Biochemist: The target is an HTH asnC-type domain-containing protein, and the site mixes aromatic rings and methionines with arginines and exposed strand backbone. How does a 66-residue minibinder cover the greasy parts while satisfying the polar ones?

Target: MAVLDEFDLKLLALVQANSRISQAELGDRVHLSTAAVNRRLKRLVSEGVIRKFGAVLAGRALGYPLTIITQVATESEQIDLLDGMKAAFRACPQVQQCYYVTGEWDFILHFTVRDMAQYTELARQLFFQNNNVQRFRTLVVMDCIKASQDVPFDQ

Starting binder: RRRRRGGWSEEEDEELYAELIELLKEILYEEFRPSDGDNRDELMERFEAQSKIISAILDEIEELRQ

This is the structural model for those sequences.
């Protein structure tokens, strides 16, 4: 298991807030040489603490302005049927998040789509053409107040 | 320049926005049950029709936000 010291945590906080900060500037801020920063970041990646470096994009600017949350209830709890559903949801690029949950519903899906027509076609494929979907309910997101991938480890 | 609907006040736009949101909430209350196999084609037609109505409402909301 990863063992994180005070320097690791400081680097993680800085990189999570701004991944474009240079290793030299990171070193200046945490009082490590550039070489020491480089070694630590490589270790943090190799140990899986840093999962990826990427940009967060604005869907509206890219023709993907619509967010939809779908609640799905399954007909059967057979493991083969559930695995099939999970595989289908995992393979769909427009499904941005998918959770198998406790409660009244079995899956909660977060869609990012161009318009309702795209969602309708995806629902046809994922829900109407799937024998294990008992029912589903569509929630259109009217305002995305907050959607963060940050880990609040220093709170 | 004039608003898309011409002559509408900010208060009238806010009232229309609120009405459109309430309409969306009522339409989206419905769940769909694909497991009702004998009616699957009919259910898909209803879902498609509902989706077109939702799309039109979303377009109207976007126009108010110009």
């Amino acid at each position: 298991m990863a063992v994180l010291d005070e320097f690791d945590l400081k680097l993680l906080a800085l990189v999570q807030a701004n991944s474009r900060i240079s290793q030299a500037e990171l070193g200046d801020r945490v009082h490590l040489s550039t070489a020491a920063v480089n070694r630590r970041l490589k270790r943090l990646v190799s140990e899986g603490v840093i999962r990826k470096f990427g940009a967060v994009l604005a869907g509206r600017a890219l023709g993907y302005p619509l967010t939809i949350i779908t609640q799905v209830a399954t007909e059967s709890e057979q493991i083969d049927l559930l695995d099939g559903m999970k595989a289908a949801f995992r393979a769909c690029p427009q499904v941005q998040q998918c959770y198998y949950v406790t409660g009244e519903w079995d899956f909660i899906l977060h869609f990012t789509v161009r318009d309702m027509a795209q969602y309708t076609e995806l629902a046809r494929q994922l829900f109407f053409q799937n024998n294990n979907v008992q029912r589903f309910r569509t929630l259109v997101v009217m305002d995305c107040i907050k959607a963060s991938q940050d880990v609040p480890f220093d709170q | 320049r004039r608003r898309r609907r011409g002559g509408w006040s900010e208060e009238e736009d806010e009232e229309l926005y609120a009405e459109l949101i309430e309409l969306l909430k009522e339409i989206l209350y419905e769940e769909f049950r694909p497991s009702d196999g004998d009616n699957r084609d009919e259910l898909m037609e209803r879902f498609e029709a509902q989706s077109k109505i939702i799309s039109a409402i979303l377009d109207e909301i976007e126009e108010l936000r110009q």

Structural biologist: This one uses two helices and the loop between them. Every structure here, and every gain, loss or tie, is computed rather than measured. Residues numbered above 66 belong to the target, and lower ones to the binder unless I say otherwise. Each round is compared with the baseline, the best design so far.

Biochemist: Say we engineer L24V/P34E/F47V into the binder. Gain, loss or no real change?

Structural biologist: A large predicted loss, with no reliable pose. In the baseline, L24 in the first helix touches M142, loop residue P34 rests on F128, V133 and F136, and F47 in the second helix nestles among Y119, T120, A123, F128 and F136. Shrinking two side chains and charging another probably undermines that hydrophobic packing.

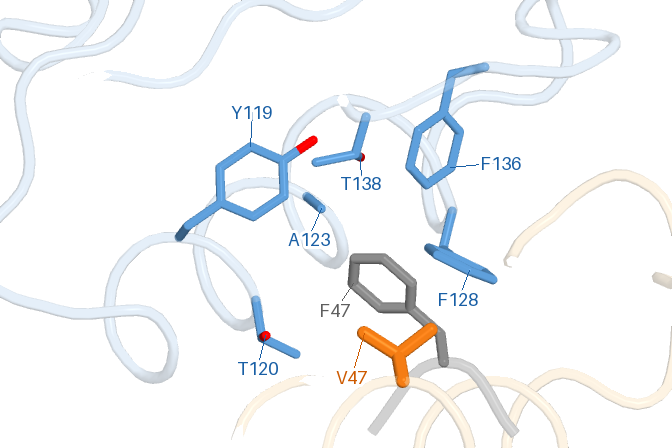
F47V near Y119, F128 and F136, with the old side chain gray, the new one orange and target residues blue. Throughout, dashed lines are the polar contacts of just the one model drawn; only those that persist from model to model count as bonds in the text.

Biochemist: How would you rate R40E/F47Y?

Structural biologist: Very harmful, by prediction. In the second helix, R40 hydrogen-bonds to the F128 backbone, whereas glutamate only grazes that residue. Y47 keeps most of the ring's packing and hydrogen-bonds to Y119 and T138, but its hydroxyl may be awkward in so enclosed a spot. Either mutation could be responsible.

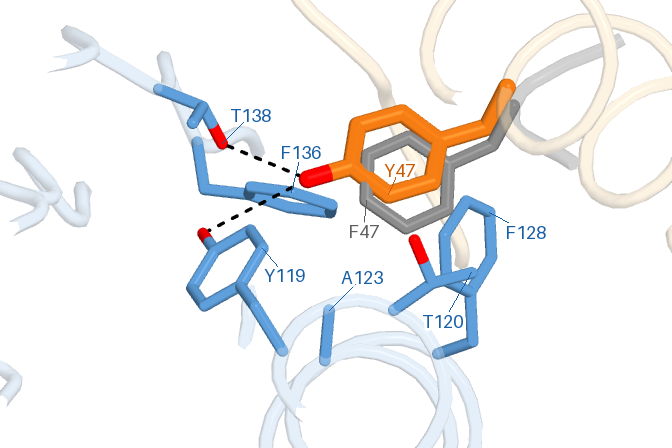
F47Y among Y119, F128, F136 and T138.

Biochemist: Is F32L/I54L/S55A likely to make the binder stickier?

Structural biologist: No, it's predicted to be less sticky. F32 in the loop packs against F128 and F136 and pairs its backbone with F136. Leucine reaches more neighbors but pairs with Q134 instead, suggesting a displaced loop. In the second helix, L54 and A55 still touch M116, and L54 adds V140.

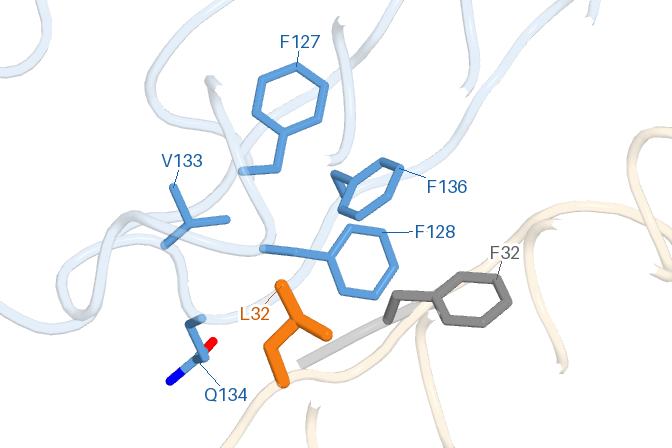
F32L near F128, Q134 and F136, with the old binder overlaid on the new pose.

Biochemist: Should F32I/R33V/M44E bind worse than the baseline?

Structural biologist: Yes, worse in the prediction. I32 keeps the F136 pairing but loses F128, and nearby S35 lets go of Q134. V33 still touches R135, without arginine's like charge. E44, in the second helix, keeps methionine's contacts with R124 and F128 and adds a salt bridge to R124. The looser loop may outweigh those electrostatic gains.

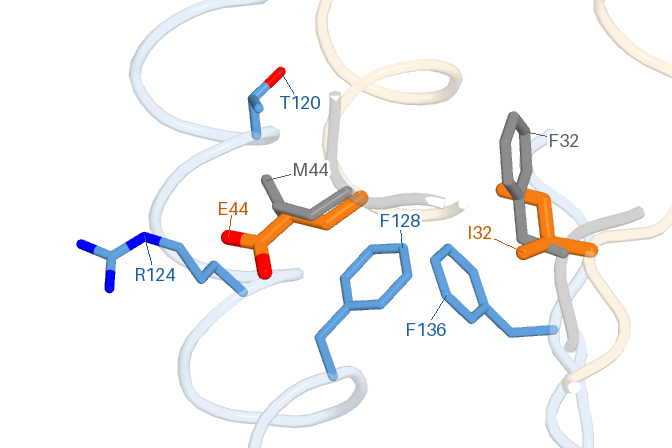
F32I and M44E with R124, F128 and F136.

Biochemist: Suppose we put in L24F/F32L/E48W. Which way does binding go?

Structural biologist: Sharply down, the prediction says, and no trustworthy pose emerges. Bulky rings replace L24, against M142, and E48, which only brushes T120 from the second helix. Crowding is plausible, but F32L also disturbs the loop's contact with F128 and F136.

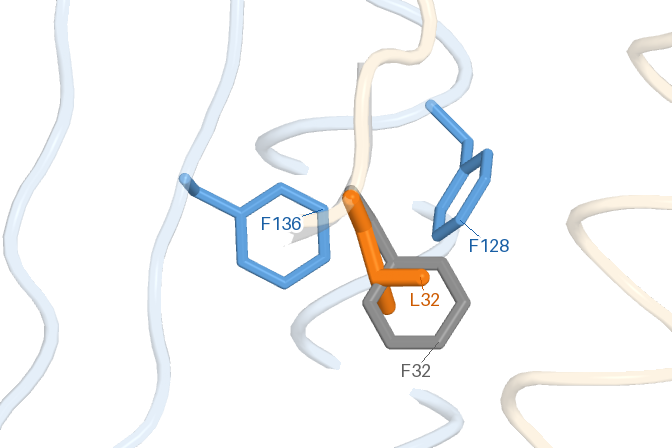
F32L beside F128 and F136.

Biochemist: What's your rating for I21Q/S55N/L58P?

Structural biologist: Very harmful, most likely, with no dependable pose predicted. I21 touches M142, S55 touches M116, and L58 lies across both of those and V140. Glutamine brings polarity to this greasy patch, and proline probably disrupts the second helix.

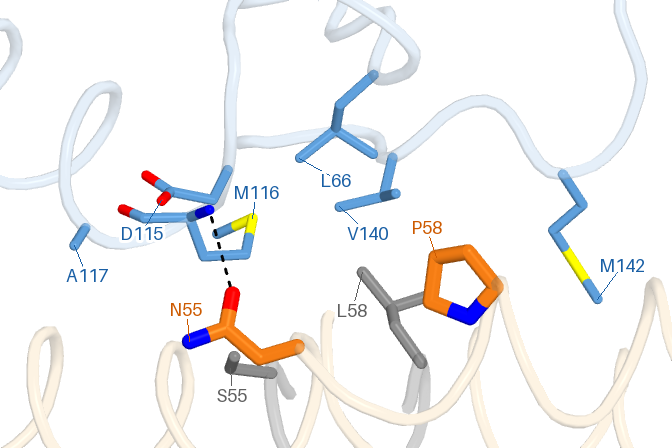
L58P and S55N near M116, V140 and M142.

Biochemist: Would F32V/S35G/E62D make it stickier?

Structural biologist: No, predicted binding is about unchanged. V32 preserves the F128 packing and F136 pairing, and G35 hydrogen-bonds to Q134 through its backbone. Late in the second helix, the shorter D62 loses E62's salt bridge to the target's R60. Neither that bridge nor the ring at 32 seems essential.

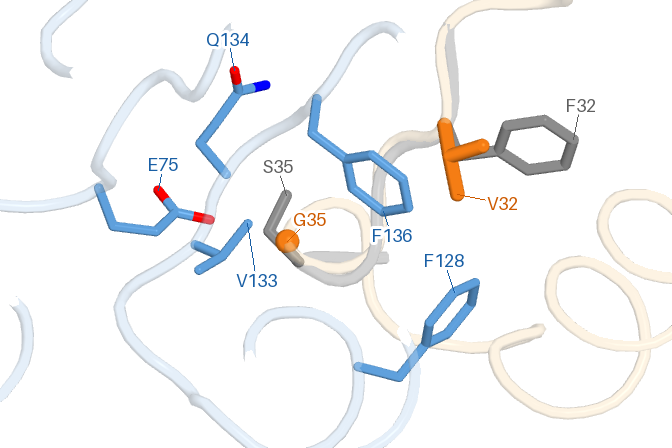
F32V and S35G with F128, Q134 and F136.

Biochemist: Do you expect P34W/E48Y/I61W to bind worse?

Structural biologist: Yes, far worse in the model. W34 adds Q134 and R135 to proline's contacts, while Y48 and W61 turn glancing contacts with T120 and M142 into packing. But F32 leaves F128 and L28 leaves T138, so the added bulk may dislodge an existing fit.

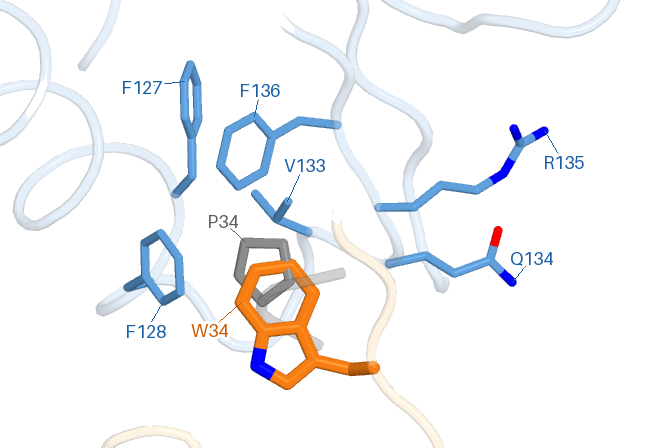
P34W along F128 and V133 to F136, with the old binder overlaid on the new pose.

Biochemist: Say we introduce M44E/S51M. Gain, loss or neither?

Structural biologist: No real change is predicted. In the second helix, M51 trades serine's hydrogen bond to T120 for packing on M116, Y119 and T120. E44 keeps F128 but loses R124, which E48 now touches. The trades may cancel.

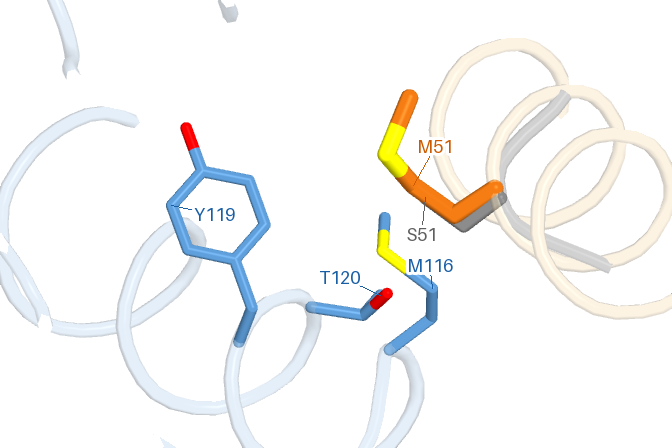
S51M beside M116, Y119 and T120.

Biochemist: Rate L28A/E31F/E48Q for me.

Structural biologist: Harmful, according to the prediction. Alanine gives up L28's hold on T138 and V140 from the first helix. In the loop, E31 lies against W105 and forms salt bridges with R135 and R137. Phenylalanine abandons these and takes over F32's place at F128 and F136, apparently shifting the loop's register. Q48 still only skims T120.

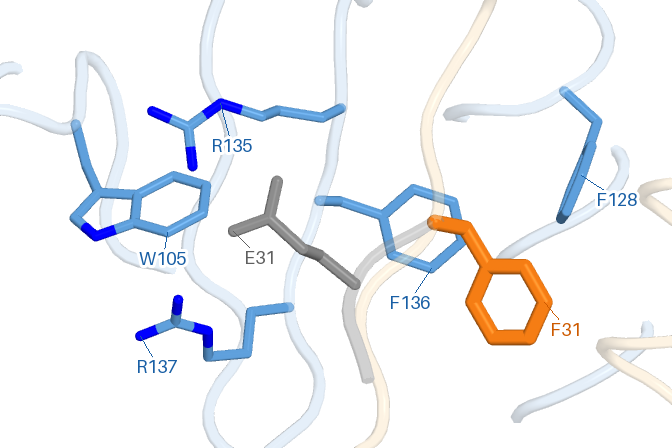
E31F with W105, F128, R135, F136 and R137.

Biochemist: Is E31I/M44E likely to be stickier?

Structural biologist: No, less sticky by prediction. I31 also moves to F128 and F136, and L28 comes off T138 and V140, although E44 bridges to R124. Both hydrophobic replacements shift alike, so I infer that E31's charge holds the loop in register, despite the like charge of nearby E104.

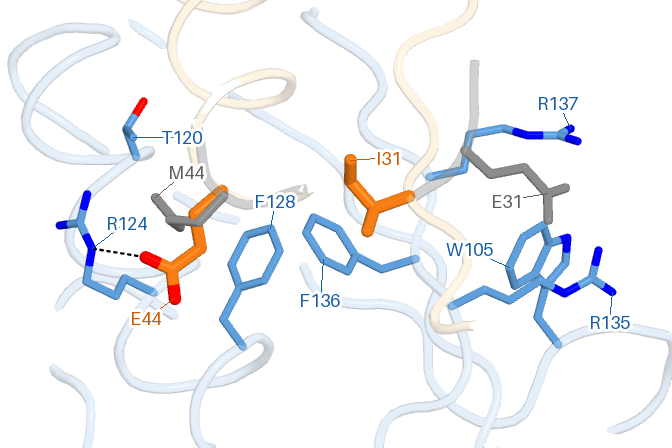
E31I and M44E with R124, F128, R135, F136 and R137.

Biochemist: Should I21L/Y29A bind worse than the baseline?

Structural biologist: No, it's predicted to bind better and becomes the new baseline. Both mutations are in the first helix. L21 touches M142 as isoleucine does, and A29 keeps the backbone hydrogen bond to R137, which needs no tyrosine ring. The contacts don't explain the gain, though both new residues are good helix formers.

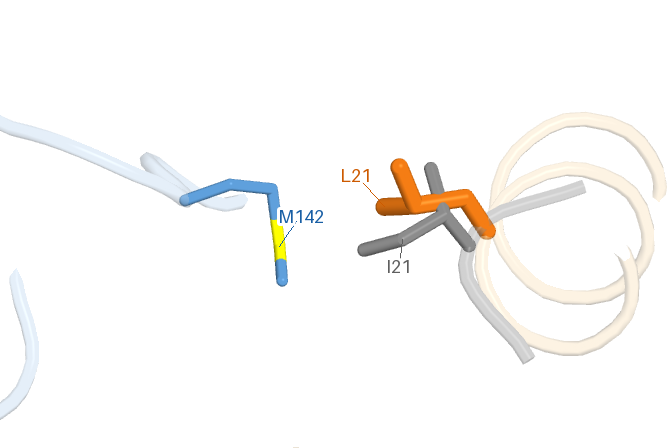
I21L beside M142.

Biochemist: If we engineer in F32A/S51M/I54A, does binding gain, lose or hold?

Structural biologist: A predicted gain, so these mutations join the baseline. A32 gives up F128 but keeps its packing and backbone pairing with F136. M51 replaces the T120 hydrogen bond with packing on Y119, T120 and T138, while A54 withdraws to the edge of M116. Since S51M with M44E only ties, the smaller side chains may help methionine settle, but no mutation is isolated here.

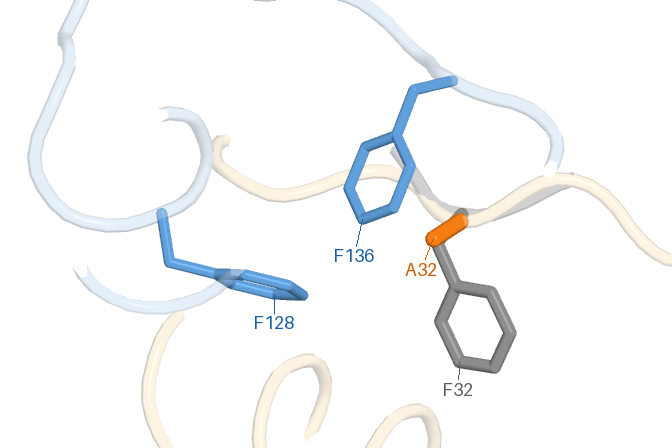
F32A beside F128 and F136.

Biochemist: How does P34T/A54L/E62M rate?

Structural biologist: Very harmful, the model suggests. T34 keeps proline's neighbors and adds hydrogen bonds to the V133 and Q134 backbone, but may sacrifice loop rigidity. L54 reaches M116 and V140 while M51 loses T138, hinting at crowding. E62 by now only brushes the target's R60, and methionine there finds no lasting partner.

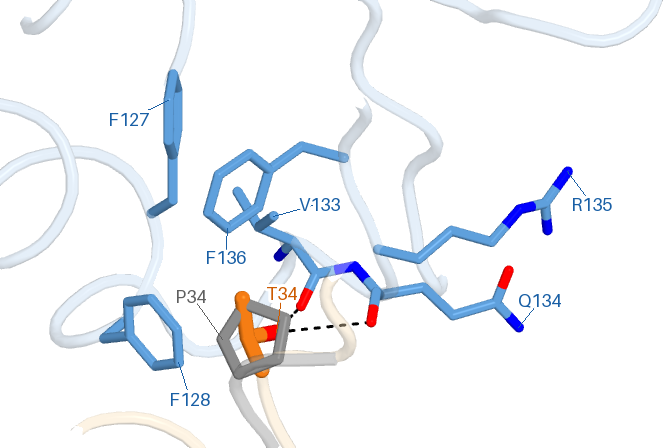
P34T near F128, V133, Q134 and F136.

Biochemist: Might M44E/S55A make it stickier?

Structural biologist: No, it's expected to stay about the same. E44 retains methionine's packing and bridges to R124, while R40 loses its hydrogen bond to F128, perhaps offsetting that. A55 touches M116 just as serine does.

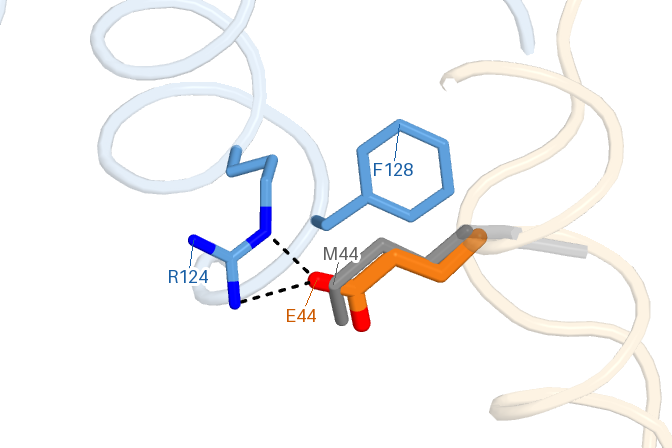
M44E with R124 and F128.

Biochemist: Would you expect E10D/M44E/Q66R to bind worse?

Structural biologist: No, it's predicted to match the baseline. Position 10, in the first helix, and 66, at the chain's end, have no lasting target contact before or after. That nearly isolates M44E, whose added salt bridge to R124 brings no evident benefit, perhaps because the charges are comfortable in water anyway.

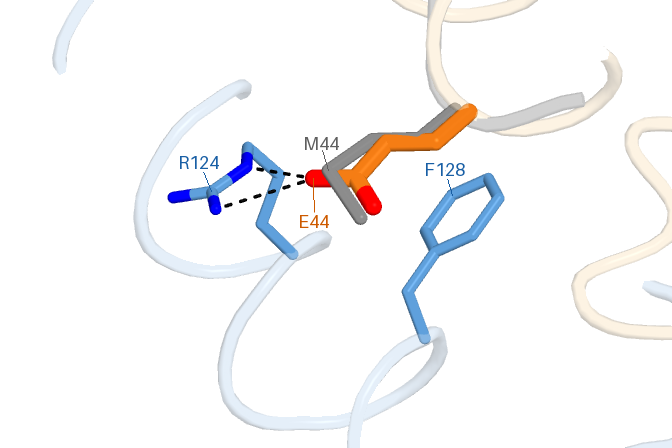
M44E beside R124 and F128.

Biochemist: Which design comes out best overall?

Structural biologist: The one carrying I21L/Y29A/F32A/S51M/I54A. It has a confidently modelled interface and is predicted to bind far better than the start.

Final binder: RRRRRGGWSEEEDEELYAELLELLKEILAEEARPSDGDNRDELMERFEAQMKIASAILDEIEELRQ

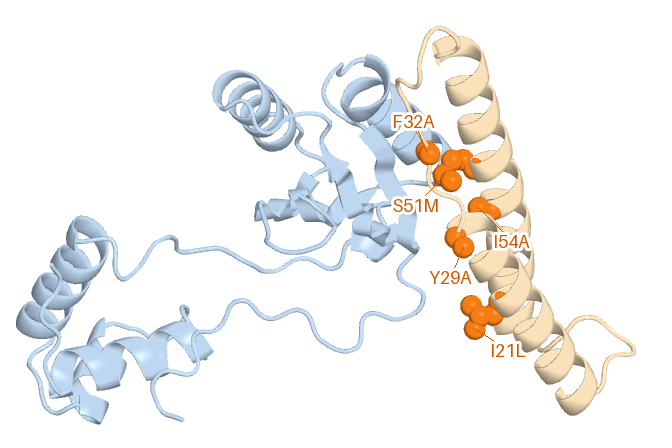
The whole final complex, with the target pale blue, the binder pale orange and side chains that differ from the start as orange spheres.

Biochemist: So what does this target want from a binder?

Structural biologist: The predictions favor a hydrophobic face with a few well-placed polar anchors. That means leucines at 21, 24, 28 and 58 over the target's T138, V140 and M142 patch, P34 and F47 against F128 and F136, and M51 on Y119 and T120. E31 supplies the acid for R135 and R137, and R40 hydrogen-bonds to the F128 backbone. Alanine suffices at 29 and 32, where the backbone does the hydrogen bonding, and suits 54 alongside M51. Position 44 accepts methionine or glutamate.

Most mutations come in groups, so blame is tentative. Still, the predictions argue against replacing P34 or F47, making 31 hydrophobic, putting leucine at 32 or 54, placing proline in the second helix, or adding bulky rings just to gain contact.